A tryptophan on one of the target's helices marks this binding site, with lysines further along the helical stretch and largely hydrophobic strands alongside. The target is a NIPSNAP family containing protein from Methanomicrobiales, and the binder is a helical minibinder of 92 residues. All structures and binding outcomes here are computed predictions, not measurements.

Target sequence: MKKESVDIRWVYQLRIYEVSPEKRDIFHNRFKNHALRIMKRYDFEIIALWESVSVVNFEFIYLLKWPDIATMELQWKLFLADEEWKEIKKKTIDETGEPVIRVTSRLLNDVDYSPDFNP

Starting binder: SKKVEEQLLKNLKELEKKIKSYFTDKQIKYLKENKNDKKKVYDVLLPDPDFHYFYEIQLRELNRVRKSEGESELSFEEFLEKLMNYLKKNFL

Co-folded model of the target and the binder:
Amino acid sequence: MKKESVDIRWVYQLRIYEVSPEKRDIFHNRFKNHALRIMKRYDFEIIALWESVSVVNFEFIYLLKWPDIATMELQWKLFLADEEWKEIKKKTIDETGEPVIRVTSRLLNDVDYSPDFNP
Amino acid sequence: SKKVEEQLLKNLKELEKKIKSYFTDKQIKYLKENKNDKKKVYDVLLPDPDFHYFYEIQLRELNRVRKSEGESELSFEEFLEKLMNYLKKNFL
């Protein structure tokens, strides 16, 4: 009973991509039509997807939830080795160049007073 | 320590393999032609979100071993310098 309230320490992975403004639609279409479904193949749990509100920069931001770091790294290695995903990425680069210009990421621990994020 | 040195080499080799398999032939050619220009190399490698995360995995593995051996963790930039030096000597 109390084990789940005490022993569960979810790991959250925040990803922040700066995206070329002129490639915004290319990035979104690739993520929406391909990345999401291929990530689902490898049990990625995406909590939310956002764009930053800024006059200077366009950022795409998403938050992933994992049971632990080992699972996170294993599933990422599988996703990154996915042949369909690799081909989609190479095609984008050949046709338009890579839309992402900078990546920032954070690995986060949950705090016990955080509201539940439940859609 | 000897364990740390062995782990470092393992991680750098994995990054080299990933670069060769993951980037396009045009990108590989550009990297080879510009191997001595740190900014040009970083401008190819770091924006790719998939390579960037693979790099983070390698750094985390190395730092786990470094910590277990009583050594300080490498920063993102420190590990990147080691990768740059490795690629200059070995990728070409």
């Amino acid at each position: 009973m109390k084990k789940e309230s005490v022993d569960i320490r979810w790991v959250y992975q925040l990803r922040i991509y700066e995206v070329s403004p002129e490639k915004r639609d290319i990035f979104h279409n690739r993520f929406k039509n391909h990345a999401l479904r291929i990530m689902k193949r490898y049990d990625f749990e995406i909590i939310a997807l956002w764009e930053s509100v800024s006059v200077v920069n366009f950022e795409f931001i998403y938050l992933l939830k994992w049971p632990d770091i080992a699972t996170m790294e294993l599933q990422w290695k599988l996703f990154l080795a996915d042949e369909e995903w690799k081909e989609i990425k190479k095609k984008t680069i050949d046709e338009t160049g890579e839309p992402v210009i900078r990546v920032t990421s954070r690995l986060l621990n949950d705090v016990d007073y955080s509201p539940d994020f439940n859609p | 320590s000897k364990k740390v040195e062995e782990q470092l080499l393992k991680n750098l080799k994995e990054l080299e393999k990933k670069i060769k398999s993951y980037f396009t032939d045009k990108q590989i050619k550009y990297l080879k032609e510009n191997k001595n220009d740190k900014k040009k190399v970083y401008d190819v490698l770091l924006p790719d979100p998939d390579f960037h995360y693979f790099y983070e995995i390698q750094l985390r593995e190395l730092n786990r071993v470094r910590k277990s051996e009583g050594e300080s963790e490498l920063s993102f930039e420190e590990f990147l310098e080691k990768l740059m030096n490795y690629l200059k000597k070995n990728f070409l």

The binder's helix 4 supplies most of the starting interface, with its Y53 against the target's tryptophan, W76. The end of binder helix 1 and the following loop meet target K86, K89, K90 and I93. Each design is compared with the parent sequence, meaning the best one so far, and every substitution is in the binder.

## Design 1: S21D+L46P

Is the S21D+L46P variant predicted to bind the target worse? No, far better, and it becomes the parent sequence.

At the end of binder helix 1, S21 makes a backbone hydrogen bond to target K90, whereas D21 forms a salt bridge with target K86. Binder loop residue L46 only grazes target V103, and P46 has no lasting contact. Binder K20 gains a backbone hydrogen bond to target K90, while binder Y22 and T24 reach target L80 and D94, respectively. An acid plausibly suits this lysine-rich patch, but neither substitution can be credited alone.

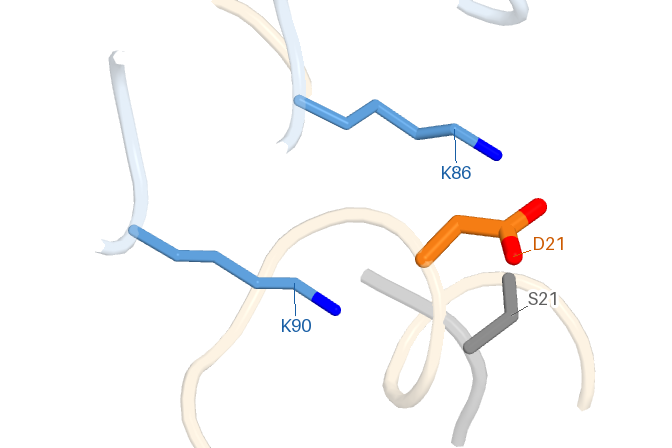
S21D beside target K86 and K90, with the old side chain gray, the new one orange and target residues blue. The close-ups each come from a single predicted structure, whose polar contacts are dashed; only those that persist from model to model count as bonds in the text.

## Design 2: P47V+Y53W

How does predicted affinity change with P47V+Y53W? It falls steeply, so the parent sequence stays.

In the parent, binder P47 rests on target I101 and binder Y53 on target W76. The variant cannot be placed reliably on the target. A bulkier ring may crowd the interface, or losing proline may loosen the loop; the pair leaves this open.

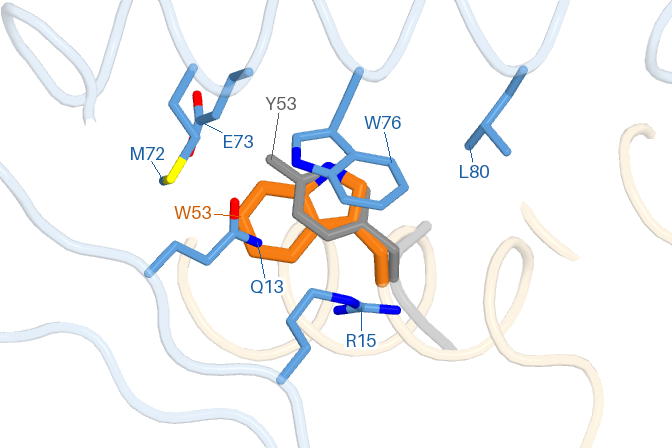
Y53W among target Q13, R15, M72, E73, W76 and L80.

## Design 3: F23N

Does F23N show enhanced predicted affinity over the parent sequence? No, greatly diminished.

F23, in the loop after binder helix 1, only brushes target K90, yet the asparagine variant has no dependable bound position. So slight a contact does not explain the loss. The ring may instead support the binder's own structure.

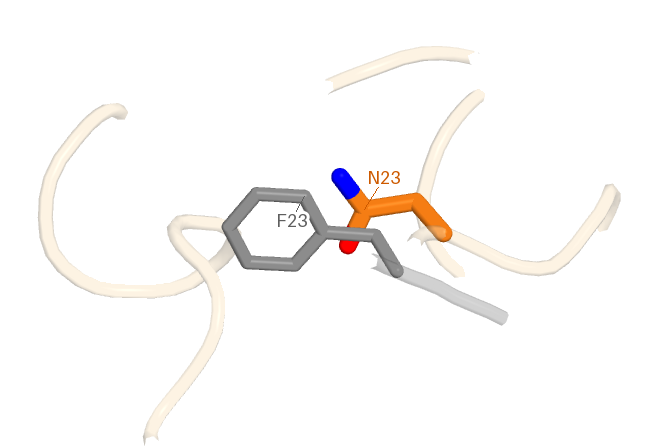
F23N laid onto the parent's pose, with no target residue near enough to draw.

## Design 4: P49E

Is P49E bad news for predicted binding? Yes, it suffers badly.

P49 sits at the start of binder helix 4, makes a backbone hydrogen bond to target R15 and nestles against target Y17, V100 and V103. With glutamate, no convincing complex emerges. A flexible, charged side chain is probably a poor substitute for a compact ring on this mostly nonpolar patch.

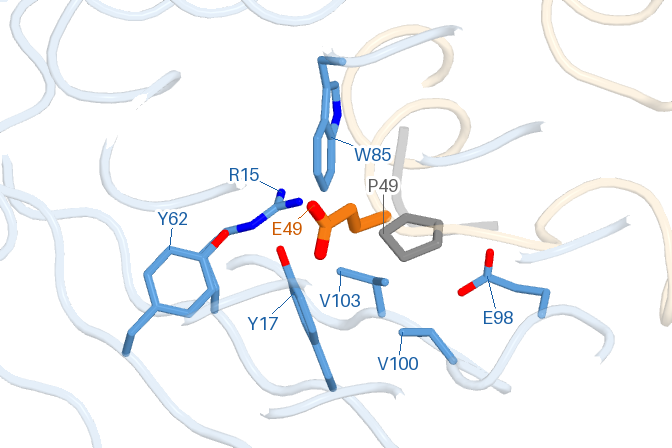
P49E with target R15, Y17, Y62, W85, E98, V100 and V103.

## Design 5: H52L

In what direction, if any, does H52L move modelled binding? Sharply downward.

H52, on binder helix 4, lies against V103 on a target strand. Leucine might seem a natural partner for valine, but the variant's placement is uncertain. Histidine's flat shape or polarity may matter in a way the contacts do not reveal.

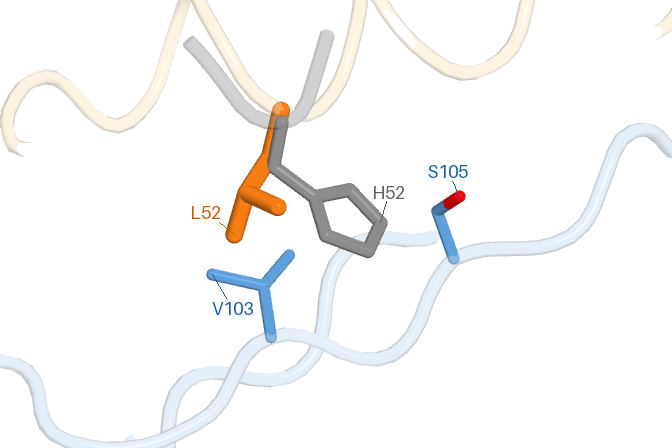
H52L superimposed on the parent's pose, beside target V103 and S105.

## Design 6: F23Q+D48E

Would ordering F23Q+D48E be expected to give a better binder? No, a much worse one.

Binder loop residue D48 forms a salt bridge with target K89 while sitting near the like charge of target E98; binder F23 hardly meets the target. The variant finds no clear binding arrangement. Glutamate keeps the charge but adds length, which could upset the bridge. However, F23N shows that losing the ring can be costly alone, so D48E cannot be judged separately.

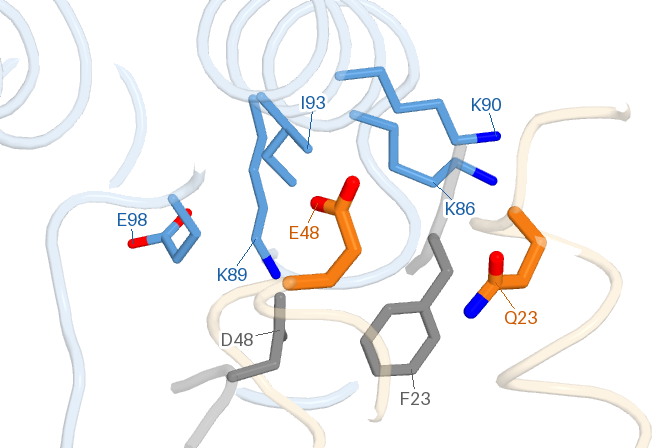
F23Q+D48E laid onto the parent's pose, with target K86, K89, K90, I93 and E98.

## Design 7: E56N

Is the E56N variant expected to bind worse? Yes, far worse.

From binder helix 4, E56 hydrogen bonds to S105 on a target strand. The variant yields no trustworthy complex to inspect. Asparagine can also form hydrogen bonds, but it is shorter and neutral, which suggests that reach or charge matters here.

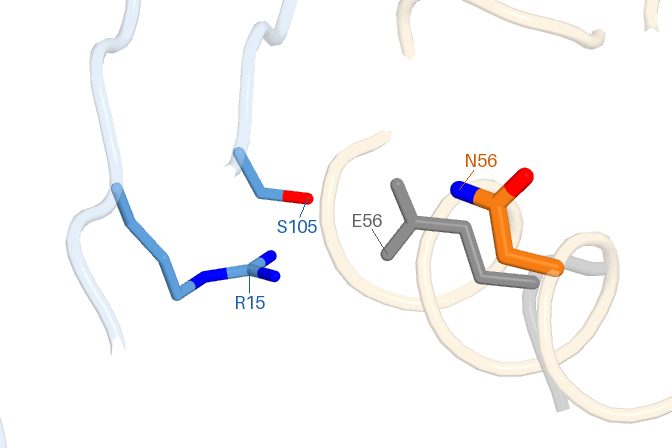
E56N near target R15 and S105.

## Design 8: Y53A

What happens to predicted affinity with Y53A? It rises, and Y53A joins S21D+L46P in the parent sequence.

Alanine still touches target W76, as the tyrosine does. Elsewhere, binder D21 settles against target K86 and takes over from binder K20 in making a backbone hydrogen bond to target K90. Binder Y22 gains a hydrogen bond to target W85, while binder P49 loses contact with target V103. A small side chain may let helix 4 sit more comfortably over the bulky tryptophan, a reading consistent with the poor result of P47V+Y53W.

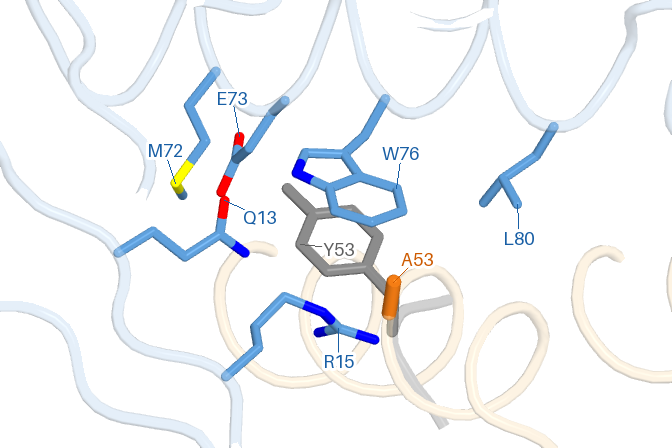
Y53A among target Q13, R15, M72, E73, W76 and L80.

## Design 9: T24Q

Does T24Q enhance computed affinity over the parent sequence? No, it diminishes it considerably.

Binder loop residue T24 fits against target K90, I93 and D94, of which glutamine keeps only I93. Binder D21 also loses its packing against target K86 and its backbone bond to K90, and binder Y22 its bond to target W85. A new salt bridge from binder D43 to target R102 does not compensate. Short, branched threonine seems better at seating this loop.

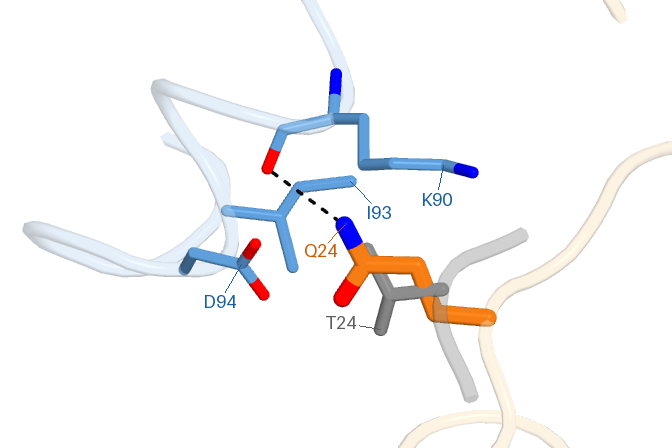
T24Q beside target K90, I93 and D94.

## Design 10: D21W

Does D21W spell trouble for modelled binding? Yes, it suffers heavily.

Binder D21 lies against target K86, pairs with its charge and makes a backbone hydrogen bond to target K90. The tryptophan variant has no well-defined position on the target. A large neutral ring cannot form the salt bridge and may be too bulky for this helix end.

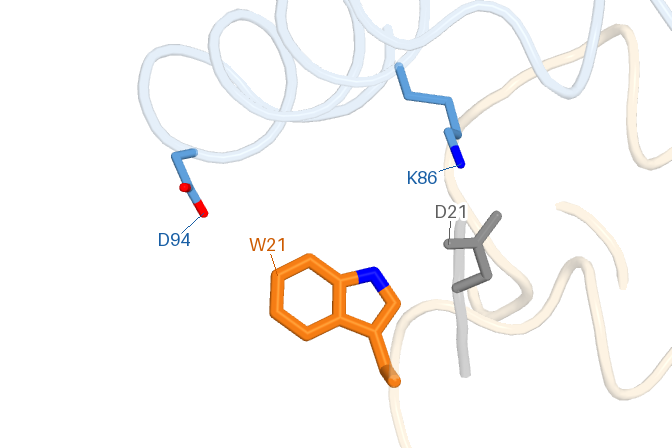
D21W superimposed on the parent's pose, with target K86 and D94.

## Design 11: P49D

Which way, if any, does P49D move predicted binding? A long way downward.

Aspartate keeps proline's backbone hydrogen bond to target R15 and its contacts with target Y17 and V100, and even adds a salt bridge to target K89. But it puts a negative charge beside target E98, where proline simply packs. Binder D21 also stops packing against target K86, and binder Y22 loses its bond to target W85. Since glutamate also fares badly, the likely costs are charge repulsion and the loss of proline's rigidity.

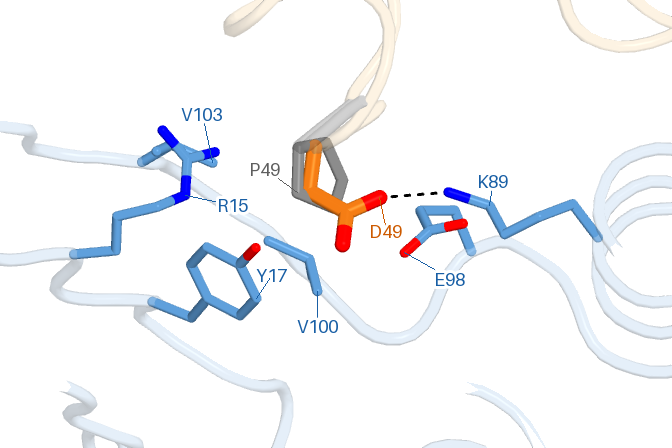
P49D with target R15, Y17, K89, E98, V100 and V103.

## Design 12: Q27R

Would choosing Q27R give a better predicted binder? No, a substantially worse one.

Q27, on binder helix 2, leans on target I93. Arginine gives up that contact and only skims target E98, with no salt bridge. Lost packing may be the cause, perhaps compounded by bringing positive charge toward a lysine-rich helix.

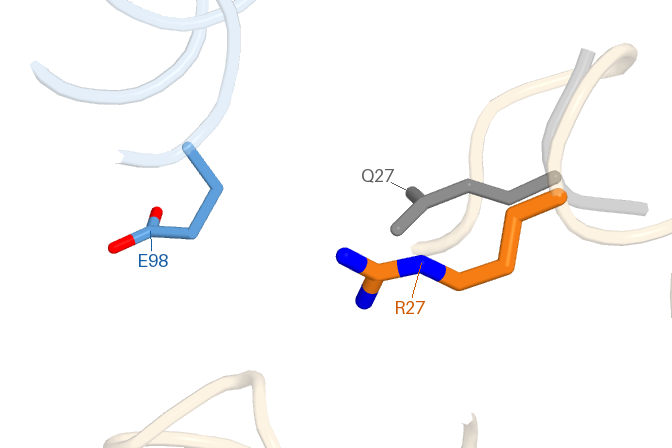
Q27R near target E98, with the parent binder laid onto the new pose.

## Design 13: R60V

Is the R60V variant modelled as binding worse? Yes, much worse.

R60, further along binder helix 4, forms a salt bridge with target E73 and lies against target L107. Valine makes only glancing contact with target I69, E73 and L107, although binder I57 now reaches target W76. Arginine appears to supply both the length to span this gap and the charge to pair across it.

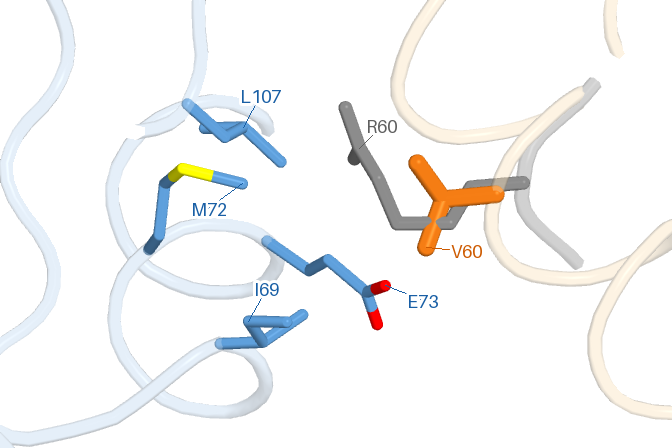
R60V among target I69, M72, E73 and L107.

## Design 14: P49V

How does predicted affinity respond to P49V? It falls markedly.

In the parent, binder P49 contacts target Y17, E98 and V100 and makes its backbone bond to target R15. Valine is small and nonpolar, yet leaves the bound arrangement unresolved. Unwanted charge therefore cannot explain every loss at this position, and proline's ring shape or backbone restraint is the likelier common factor.

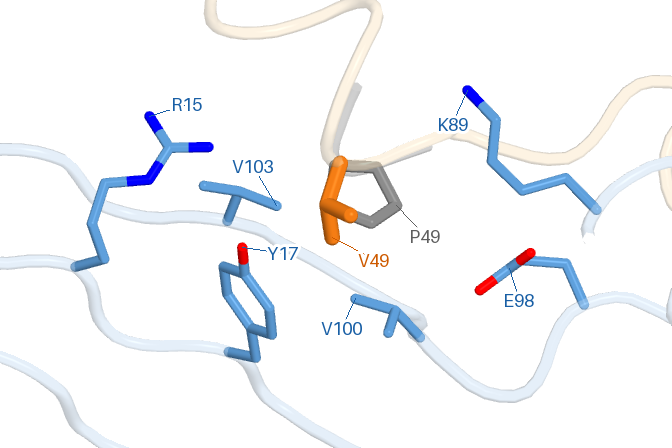
P49V with target R15, Y17, K89, E98, V100 and V103.

## Design 15: F23V

Does F23V show higher predicted affinity than the parent sequence? No, far lower.

Valine loses phenylalanine's faint touch on target K90, and contacts shift elsewhere. Binder Y22 switches its hydrogen bond from target W85 to K89, and binder D48 and D50 gain packing on target K89 and W76, respectively. Binder D21 and P47 lose theirs on target K86 and I101. These scattered changes, with the other results at position 23, suggest that the aromatic ring holds the binding surface in shape.

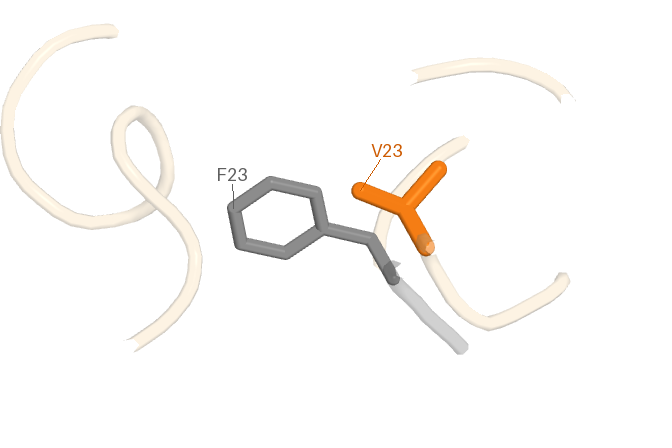
F23V, with no target residue close enough to draw.

## Design 16: P49L

Is P49L bad news for computed binding? Yes, it drops severely.

Leucine offers more hydrophobic surface for target Y17 and V100, which binder P49 touches, but no credible complex results. Acidic and aliphatic replacements alike fare poorly, supporting the inference that proline sets the geometry where helix 4 begins.

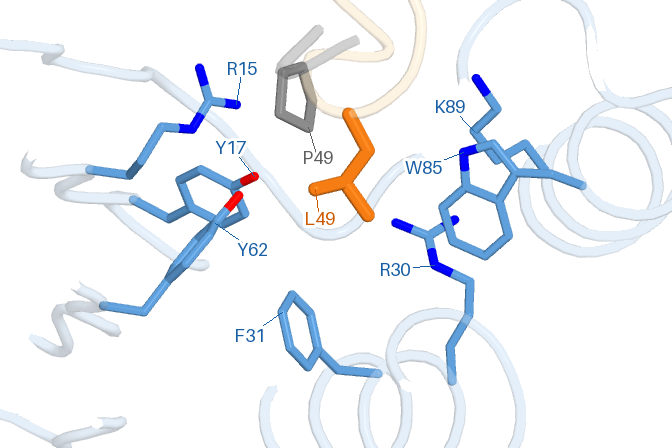
P49L with target R15, Y17, R30, F31, Y62, W85 and K89.

## Design 17: K18F

In what direction, if any, does K18F shift predicted binding? Upward, and the substitution is kept.

K18, on binder helix 1, scarcely reaches target L80 and A81, whereas phenylalanine packs against L80. Binder P49 regains target V103, while binder D21 and D50 lose packing on target K86 and K89, respectively, but keep their salt bridges. A nonpolar ring probably covers the leucine better than a flexible, charged lysine does.

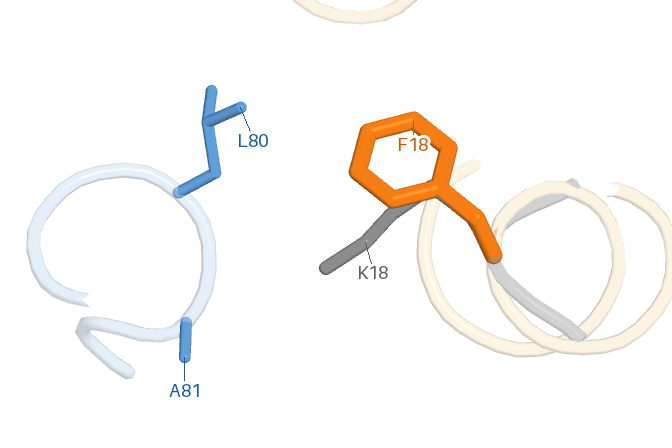
K18F beside target L80 and A81.

## What this target wants

The best design overall is K18F+S21D+L46P+Y53A. It is predicted to bind far better than the start, and its interface is modelled with confidence.

Final binder: SKKVEEQLLKNLKELEKFIKDYFTDKQIKYLKENKNDKKKVYDVLPPDPDFHAFYEIQLRELNRVRKSEGESELSFEEFLEKLMNYLKKNFL

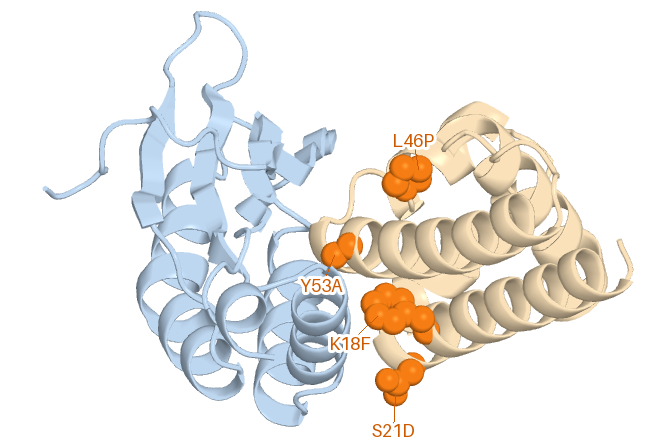
The whole final complex, with the target pale blue, the binder pale orange and side chains that differ from the start as orange spheres.

Along binder helix 4, the predictions favor proline at 49 against target R15, Y17, V100 and V103, and a small residue, alanine, at 53 over target W76. They favor keeping binder H52 on target V103, binder E56 within reach of target S105, and the long, positive binder R60 paired with target E73.

Around the target's lysines, they favor an acid at binder position 21 facing target K86, with binder T24 and Q27 against target I93. Binder D48 and D50 pair with target K89, though neither is varied alone. Phenylalanine is preferred at binder position 18, where it joins binder F54 on target L80, and at 23, where its role seems structural.

The predictions argue against replacing binder P49 or F23, shortening the side chains at 56 and 60, or adding bulk at 21, 24, 27 and 53. A new salt bridge is not enough if it comes at the cost of the existing fit.